User: The target is a DUF1918 domain-containing protein from Micrococcaceae.

Target sequence: MYISNPSTPHPMLSSHLRKEVSSWRELTPGDTVVLLTSDKRNPRITGRVDAISDDGRYLWLLQDSGAGRRLFHKAEGYTTLLDARV

Starting binder sequence: SPTLEEMLEEVFRRVLEANAGDPYVQKVTLQDLLNDPIFRDFLEMLRAHMAAGGSGAMSVAEIMEVIRQMMERHIRRMADEMRAAQ

Modelled complex:
């Protein structure tokens, strides 16, 4: 519970190791990712990778929230965490 | 079928209408979006997709939804920047 945890601003469960990726070309369809945003209204977007453009500039996510398929541009400044668990 | 320009104009009207209660959103123009480097890169990608066609091509409805997602995000960012400058 990252927002309700006063001791840890962004706690990571020891059984869930997330790797920060610098290039979206490191991602594969089906990967689970977290996008950290600077938007206070929606600081975290979680989903499964649907597609990545060949040059890594675009990422399509199937959002866990149920809001559907969404397109992101790399230059929008997301921090991307890859969840190693399947 | 509508041209990309027709789709951009229609979706822009819809986004502004959906955000009628935010006076800073109402100050954003379509030209502001067309001058934004990230939005311009998105349009270049979208033009290439539409020109390629084929069995994996997005429908008009899918293209308009992708445009809506990108427009609303960038319009809100621009509106937030204007609001913060007050």
């Amino acid at each position: 519970m990252y927002i309700s945890n006063p001791s840890t601003p962004h706690p990571m469960l020891s059984s869930h190791l997330r790797k920060e990726v610098s290039s979206w070309r490191e991602l594969t369809p089906g990967d689970t990712v977290v996008l950290l945003t600077s938007d206070k209204r929606n600081p975290r977007i979680t989903g499964r990778v649907d597609a990545i453009s060949d040059d890594g500039r675009y990422l399509w996510l199937l959002q866990d929230s149920g809001a559907g398929r969404r397109l992101f541009h790399k230059a929008e400044g997301y921090t991307t965490l890859l969840d190693a668990r399947v | 079928s509508p041209t990309l320009e027709e789709m951009l104009e229609e979706v822009f009207r819809r986004v502004l209408e959906a955000n009628a209660g935010d006076p800073y959103v109402q100050k954003v123009t379509l030209q502001d979006l067309l001058n934004d480097p990230i939005f311009r890169d998105f349009l270049e990608m979208l033009r290439a997709h539409m020109a390629a066609g084929g069995s994996g091509a997005m429908s008009v409805a899918e293209i308009m939804e992708v445009i809506r997602q990108m427009m609303e995000r960038h319009i809100r960012r621009m509106a937030d920047e204007m609001r913060a400058a007050q």

Advisor: All structures and binding effects discussed here are computational predictions, with no experimental measurements behind them.

User: What does Met45Phe do in the binder's fourth helix?

Advisor: It gives a predicted gain and becomes the parent sequence. Met45 rests against Tyr58, on a strand of the target, and Phe45 keeps that partner. A rigid, flat ring probably fits against the tyrosine better than a flexible methionine does.

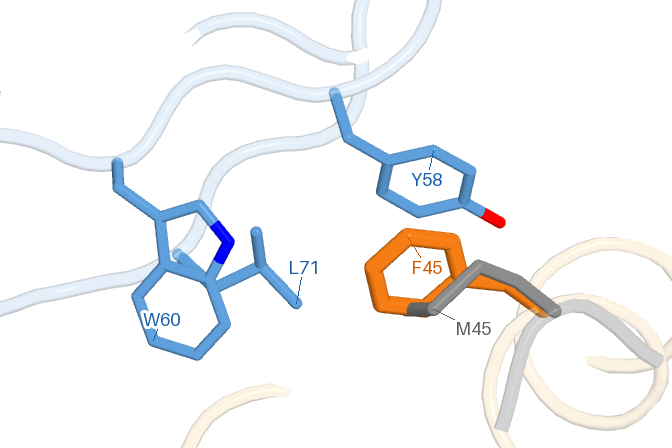
Met45Phe is shown near target Tyr58, Trp60 and Leu71, with the old side chain gray, the new one orange and target residues blue. Here and below, any dashes link polar atoms that lie close in one sampled model; the text follows the consensus of the predictions, so the two can differ.

User: What about Phe45Leu together with Met70Tyr, in the fifth helix?

Advisor: The pair brings a large predicted loss, so Phe45 and Met70 stay. In the parent, Phe45 lies against target Tyr58, while Met70 only grazes target Leu71, His73 and Glu76. The variant cannot be placed reliably on the target. Losing a ring at 45 or adding bulk at 70 could each be responsible.

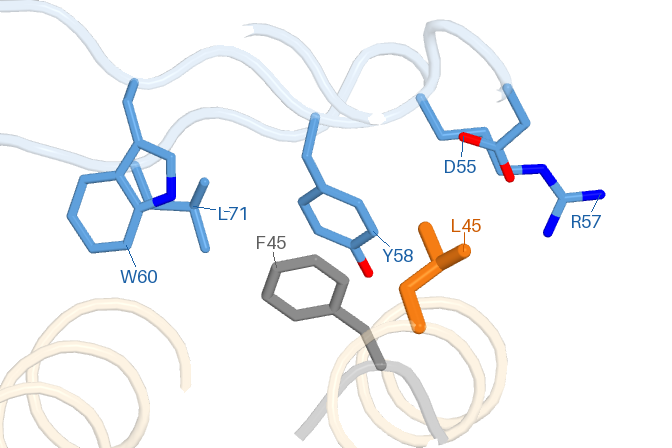
Phe45Leu is shown with target Tyr58, Trp60 and Leu71.

User: How do Gln69His, Met70Leu and Arg73Gln fare, all in the fifth helix?

Advisor: This variant is predicted to bind far more weakly and is dropped. Binder Gln69 hydrogen-bonds to the backbone of target Arg69 and Leu71. Binder Arg73 forms a salt bridge with target Glu76 and hydrogen bonds to target Tyr78 and the Leu71 backbone. A shorter, neutral glutamine cannot supply that salt bridge, but with no dependable model of the complex, the edits cannot be judged separately.

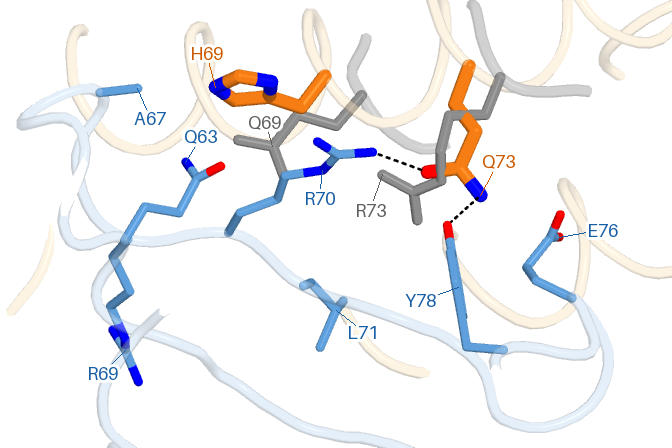
Arg73Gln and Gln69His are shown with target Arg69, Arg70, Leu71, Glu76 and Tyr78.

User: And Asp41Thr and Phe42Tyr in the fourth helix, with Arg76Glu in the fifth?

Advisor: The predicted loss is large, and the parent sequence stands. Binder Asp41 pairs with Arg57 in a target loop and hydrogen-bonds to target Tyr58 and His73, while binder Phe42 leans on target Leu71. Binder Arg76 sits near target Arg41, so reversing its charge looks attractive. Yet no clear binding arrangement emerges, and any benefit may be outweighed by the edits at 41 and 42.

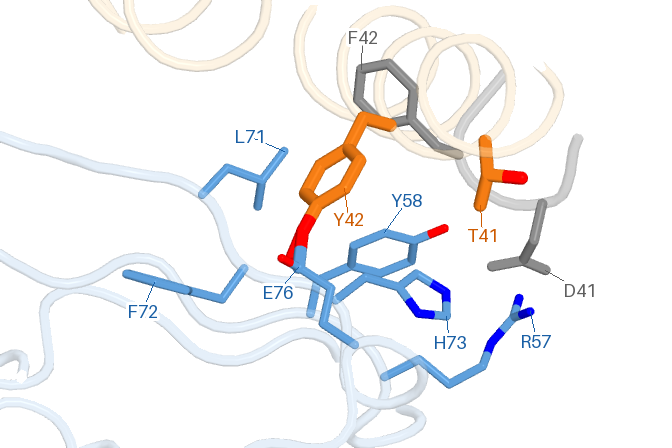
Phe42Tyr and Asp41Thr are shown with target Arg57, Tyr58, Leu71 and His73.

User: What happens with Ala61Glu, in the fifth helix?

Advisor: Predicted binding is essentially unchanged, and the edit is not kept. Neither alanine nor glutamate makes lasting contact with the target here, so the added charge seems to have little to act on.

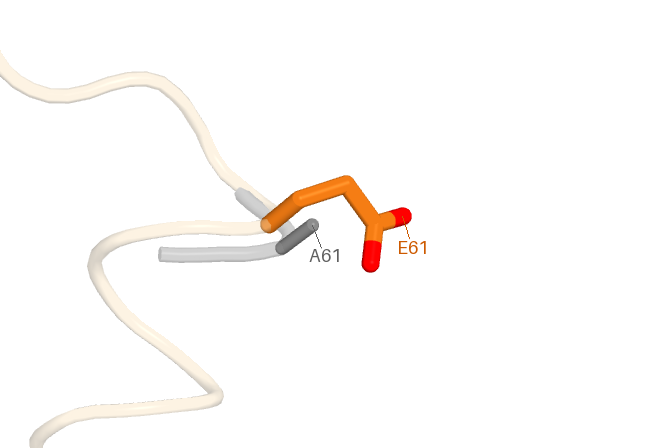
Ala61Glu is shown with no target residue near enough to draw.

User: What does Phe45Trp do?

Advisor: It causes a large predicted loss, so the parent keeps Phe45 against target Tyr58. The tryptophan variant has no trustworthy placement on the target. Since this is the only edit, being aromatic is evidently not enough, and the larger double ring may be too bulky for the site.

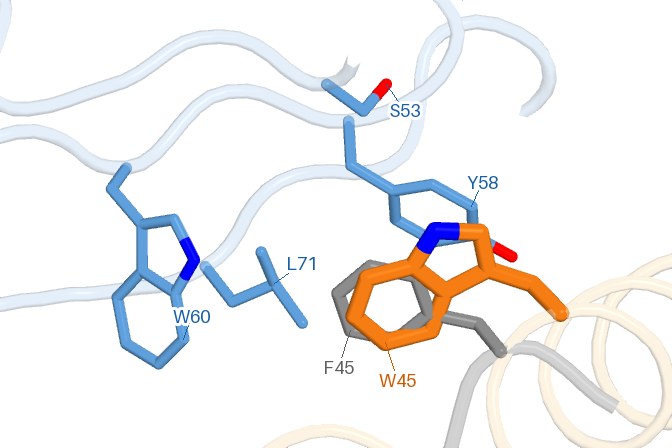
Phe45Trp is shown with target Tyr58, Trp60 and Leu71.

User: How about Glu9Arg in the first helix with Gln31Glu in the third?

Advisor: Together they are predicted to bind more tightly, and both enter the parent sequence. Neither position touches the target consistently, before or after, so the contacts do not explain the gain.

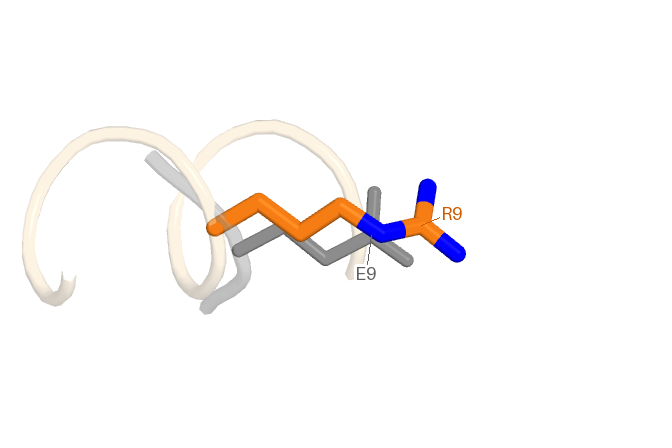
Glu9Arg is shown with no target residue within drawing range.

User: What comes of Ala61Glu, Val66Leu and His74Leu, all in the fifth helix?

Advisor: The result is a predicted gain, and all three are carried forward. Binder Val66 touches target Trp60 and Leu71. Leu66 keeps the Leu71 contact, while binder Phe45 now reaches Trp60. Leu74 gives up the histidine's hydrogen bond to target Glu76, and Glu61 stays clear of the target. A better hydrophobic fit is plausible. Ala61Glu made little difference alone, but the effects of the two leucines cannot be separated.

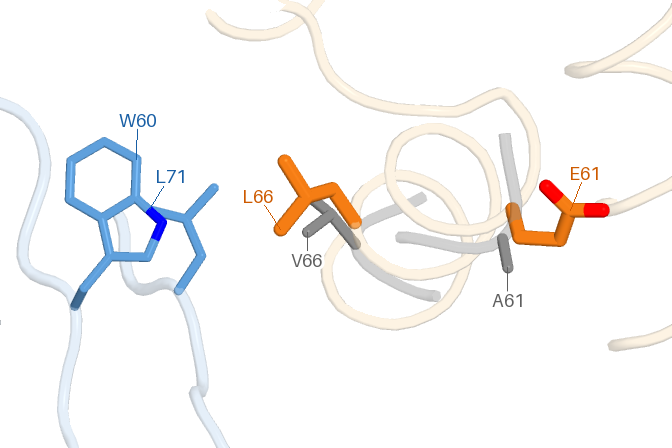
Val66Leu and Ala61Glu are shown, with target Trp60 and Leu71 in view.

User: What about Asp41Glu with Phe42Leu?

Advisor: A large predicted loss rules this pair out, and the variant finds no convincing position on the target. Glutamate keeps the charge of binder Asp41, but its extra length may misalign the bonds to target Arg57, Tyr58 and His73. Leucine removes the ring that meets target Leu71. Both edits look conservative, and either could be the cause.

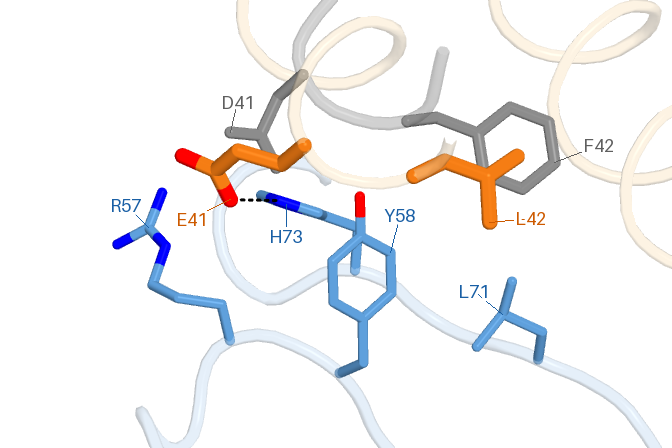
Asp41Glu and Phe42Leu are shown with target Arg57, Tyr58, Leu71 and His73.

User: And Leu34Met, in the third helix, with Asp41His?

Advisor: Binding is predicted to be much weaker, so neither edit is retained. Binder Leu34 has no regular partner on the target, whereas histidine at 41 replaces the small acid facing target Arg57 with a bulkier ring. That makes Asp41His the likelier cause, though it is not isolated and the modelled complex is too uncertain to show new contacts.

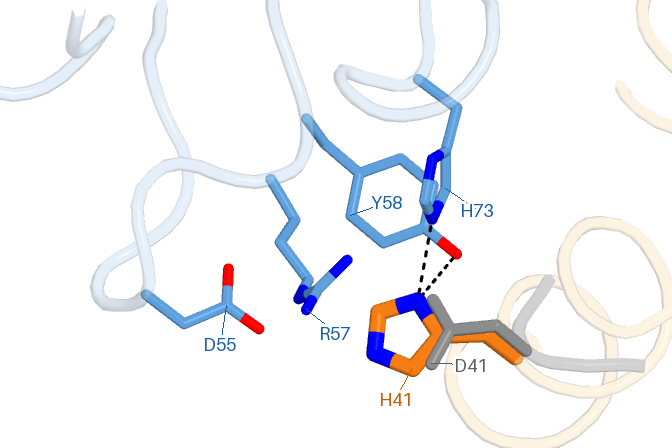
Asp41His is shown with target Arg57, Tyr58 and His73.

User: How do Gln69Asp and Glu81Lys do in the fifth helix?

Advisor: They yield a predicted gain and join the parent sequence. Binder Asp69 loses the glutamine's hydrogen bonds to the target backbone, but stays against target Arg70 and forms a salt bridge with it. Position 81 remains out of contact. Elsewhere, binder Phe45 gains target Leu71 and binder Leu66 gains target Trp60. Target Arg41 loses both its salt bridge with binder Asp80 and the nearby like charge of binder Arg83. The new pairing with Arg70 is a reasonable explanation, though Asp69 is not tested alone.

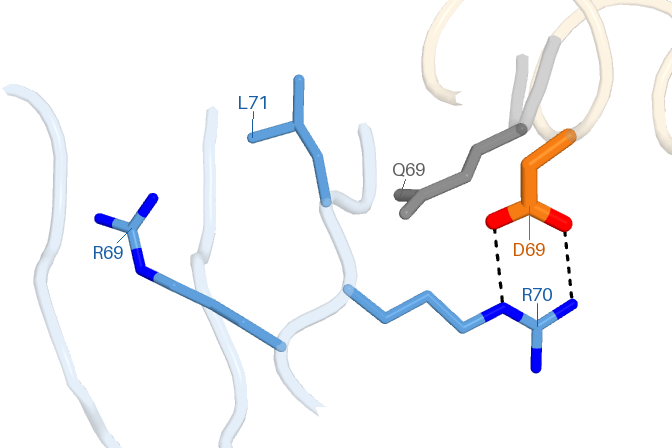
Gln69Asp is shown with target Arg69, Arg70 and Leu71.

User: What about Ile38Val in the fourth helix, with Met70Arg and Arg77Met in the fifth?

Advisor: This combination is predicted to bind far more weakly and is set aside, with no credible docking to inspect. Binder Ile38 covers target His73, Ala75 and Glu76, and valine offers less surface. Met77 cannot reproduce the arginine side chain's hydrogen bond to the backbone of target Ala75. Arginine at binder position 70 also puts a charge where methionine skims target Leu71. Any of these could contribute.

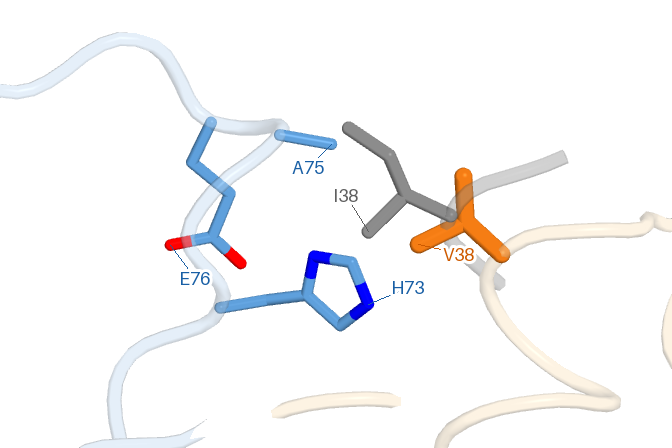
Ile38Val is shown with target His73, Ala75 and Glu76.

User: What do Asp41Ser and Phe45Val do together?

Advisor: They produce a predicted loss, leaving the parent sequence as it is. Binder Ser41 preserves the hydrogen bonds to target Tyr58 and His73 but loses the salt bridge to target Arg57. Binder Val45 still touches Tyr58, but both it and binder Leu66 lose target Leu71. A small polar residue at 41 can apparently hold the arrangement together, while the missing charge, the reduced packing or both may account for the loss.

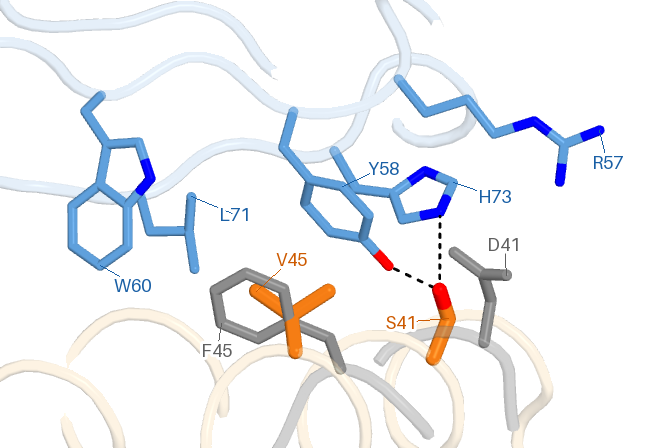
Asp41Ser and Phe45Val are shown with target Arg57, Tyr58, Trp60, Leu71 and His73.

User: And Phe45Ala with Leu66Phe?

Advisor: Here the predicted loss is large, and the variant is discarded. Binder Ala45 keeps target Tyr58 but loses Leu71. Binder Phe66 retains target Trp60 and Leu71 and extends to target Arg69 and Arg70. Meanwhile, binder Asp41 loses its side-chain hydrogen bonds to target Tyr58 and His73, and binder Ile38 loses target Glu76. Moving the ring from one helix to the other seems to unsettle the fourth helix's fit.

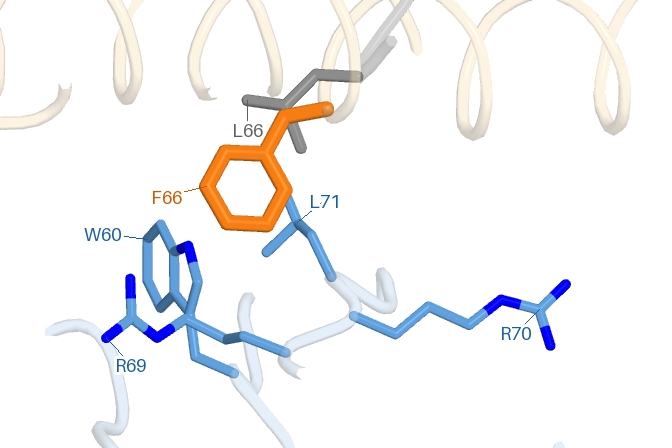
Leu66Phe is shown with target Trp60, Arg69, Arg70 and Leu71.

User: How does Phe45Lys fare on its own?

Advisor: It is predicted to bind more weakly, so Phe45 stays. Binder Lys45 still lies along target Tyr58 and gains a salt bridge to target Asp55, but it loses target Leu71 and comes near the positive charge of target Arg57. The new ion pair apparently does not repay those costs.

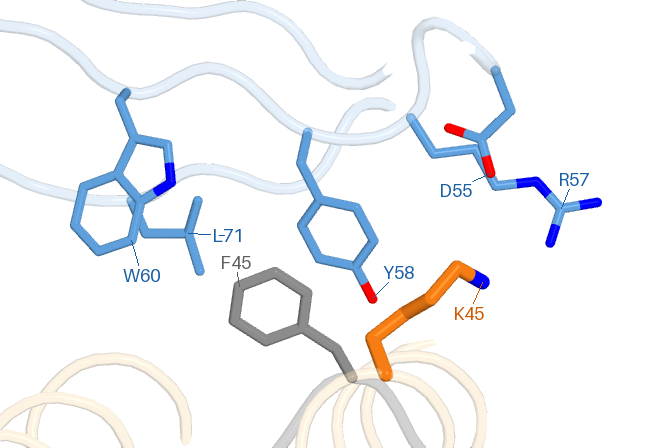
Phe45Lys is shown with target Asp55, Arg57, Tyr58, Trp60 and Leu71.

User: What about Phe42Met?

Advisor: That edit gives a predicted loss and is not adopted. Binder Phe42 contacts target Leu71 and has a backbone hydrogen bond with target Tyr58. Met42 touches both residues but loses the hydrogen bond, while binder Leu66 picks up target Arg70. The rigid ring may seat this helix better than a flexible chain can.

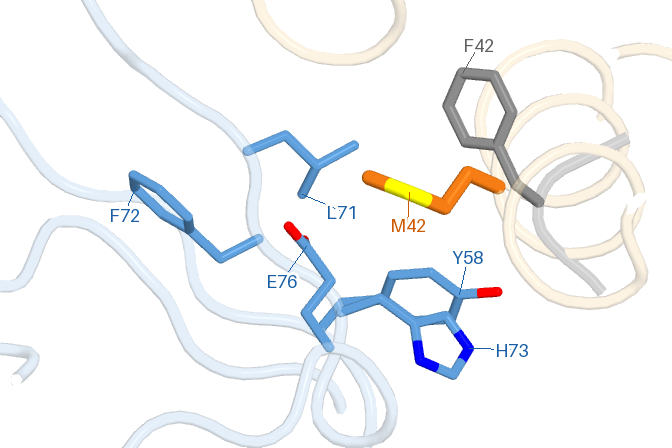
Phe42Met is shown with target Tyr58, Leu71, Phe72 and His73.

User: What happens with Ile38Tyr and Arg73Asp?

Advisor: The pair leads to a large predicted loss and is left behind. The binder settles differently on the target. Its Tyr38 leaves the patch at target His73, Ala75 and Glu76 for target Asp50, Ala51, Trp60 and Arg69. Its Asp73 abandons the arginine's partners, including target Phe72 and Glu76, and lands by target Ser53 and the like-charged Asp54. Extra bulk at 38, reversed charge at 73 or both probably disfavor the original site.

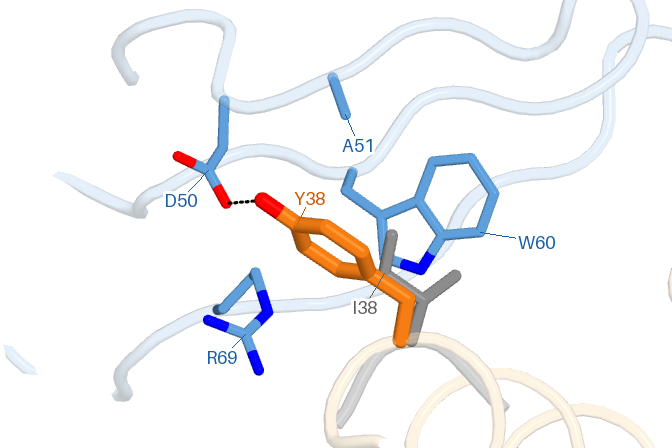
Ile38Tyr is shown with target Asp50, Ala51, Trp60 and Arg69.

User: And Arg73Glu alone?

Advisor: It is predicted to bind much more weakly, so the parent keeps Arg73. That arginine lies against target Phe72, pairs with target Glu76, and hydrogen-bonds to target Tyr78 and the Leu71 backbone. The variant's placement is unresolved, but glutamate would face a like charge at Glu76 and could not donate those hydrogen bonds. Arginine appears valuable here despite the nearby positive charge of target Arg70.

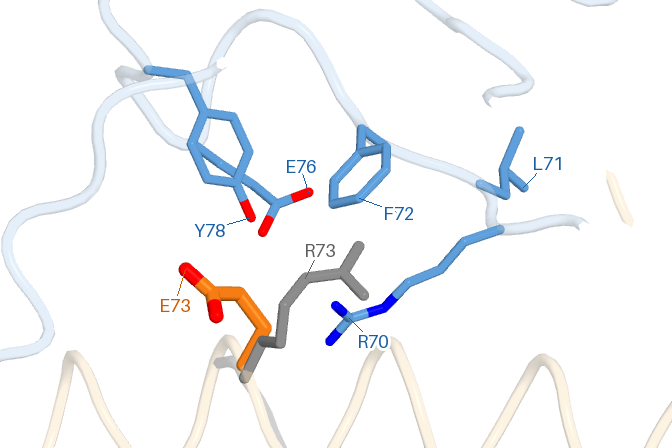
Arg73Glu is shown with target Arg70, Leu71, Phe72, Glu76 and Tyr78.

User: Which design is best overall, and what does this target want from a binder?

Advisor: The best carries Glu9Arg, Gln31Glu, Met45Phe, Ala61Glu, Val66Leu, Gln69Asp, His74Leu and Glu81Lys. It is predicted to bind far more tightly than the starting design, with a confidently modelled interface.

Final binder sequence: SPTLEEMLREVFRRVLEANAGDPYVQKVTLEDLLNDPIFRDFLEFLRAHMAAGGSGAMSVEEIMELIRDMMERLIRRMADKMRAAQ

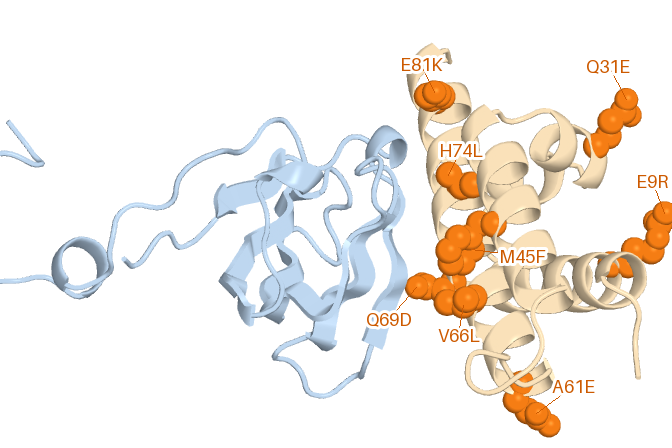
The whole final complex shows the target in pale blue and the binder in pale orange, with side chains that differ from the start as orange spheres.

The predictions favor hydrophobic side chains of moderate size, presented by the binder's fourth and fifth helices. Phe42, Phe45 and Leu66 together cover target Tyr58, Trp60 and Leu71, while Ile38 rests on target His73, Ala75 and Glu76. Around them, the predictions favor matched charges and hydrogen bonds: binder Asp41 for target Arg57, Tyr58 and His73, binder Asp69 for target Arg70, and binder Arg73 for target Glu76 and Tyr78. Binder Arg77 adds a bond to the backbone of target Ala75.

The clearest things to avoid, each shown by a single edit, are tryptophan or lysine at binder position 45, methionine at 42 and glutamate at 73. Every variant that replaces binder Ile38, Asp41 or Met70 also shows a predicted loss, though always alongside other edits, so the case for keeping those residues is less direct.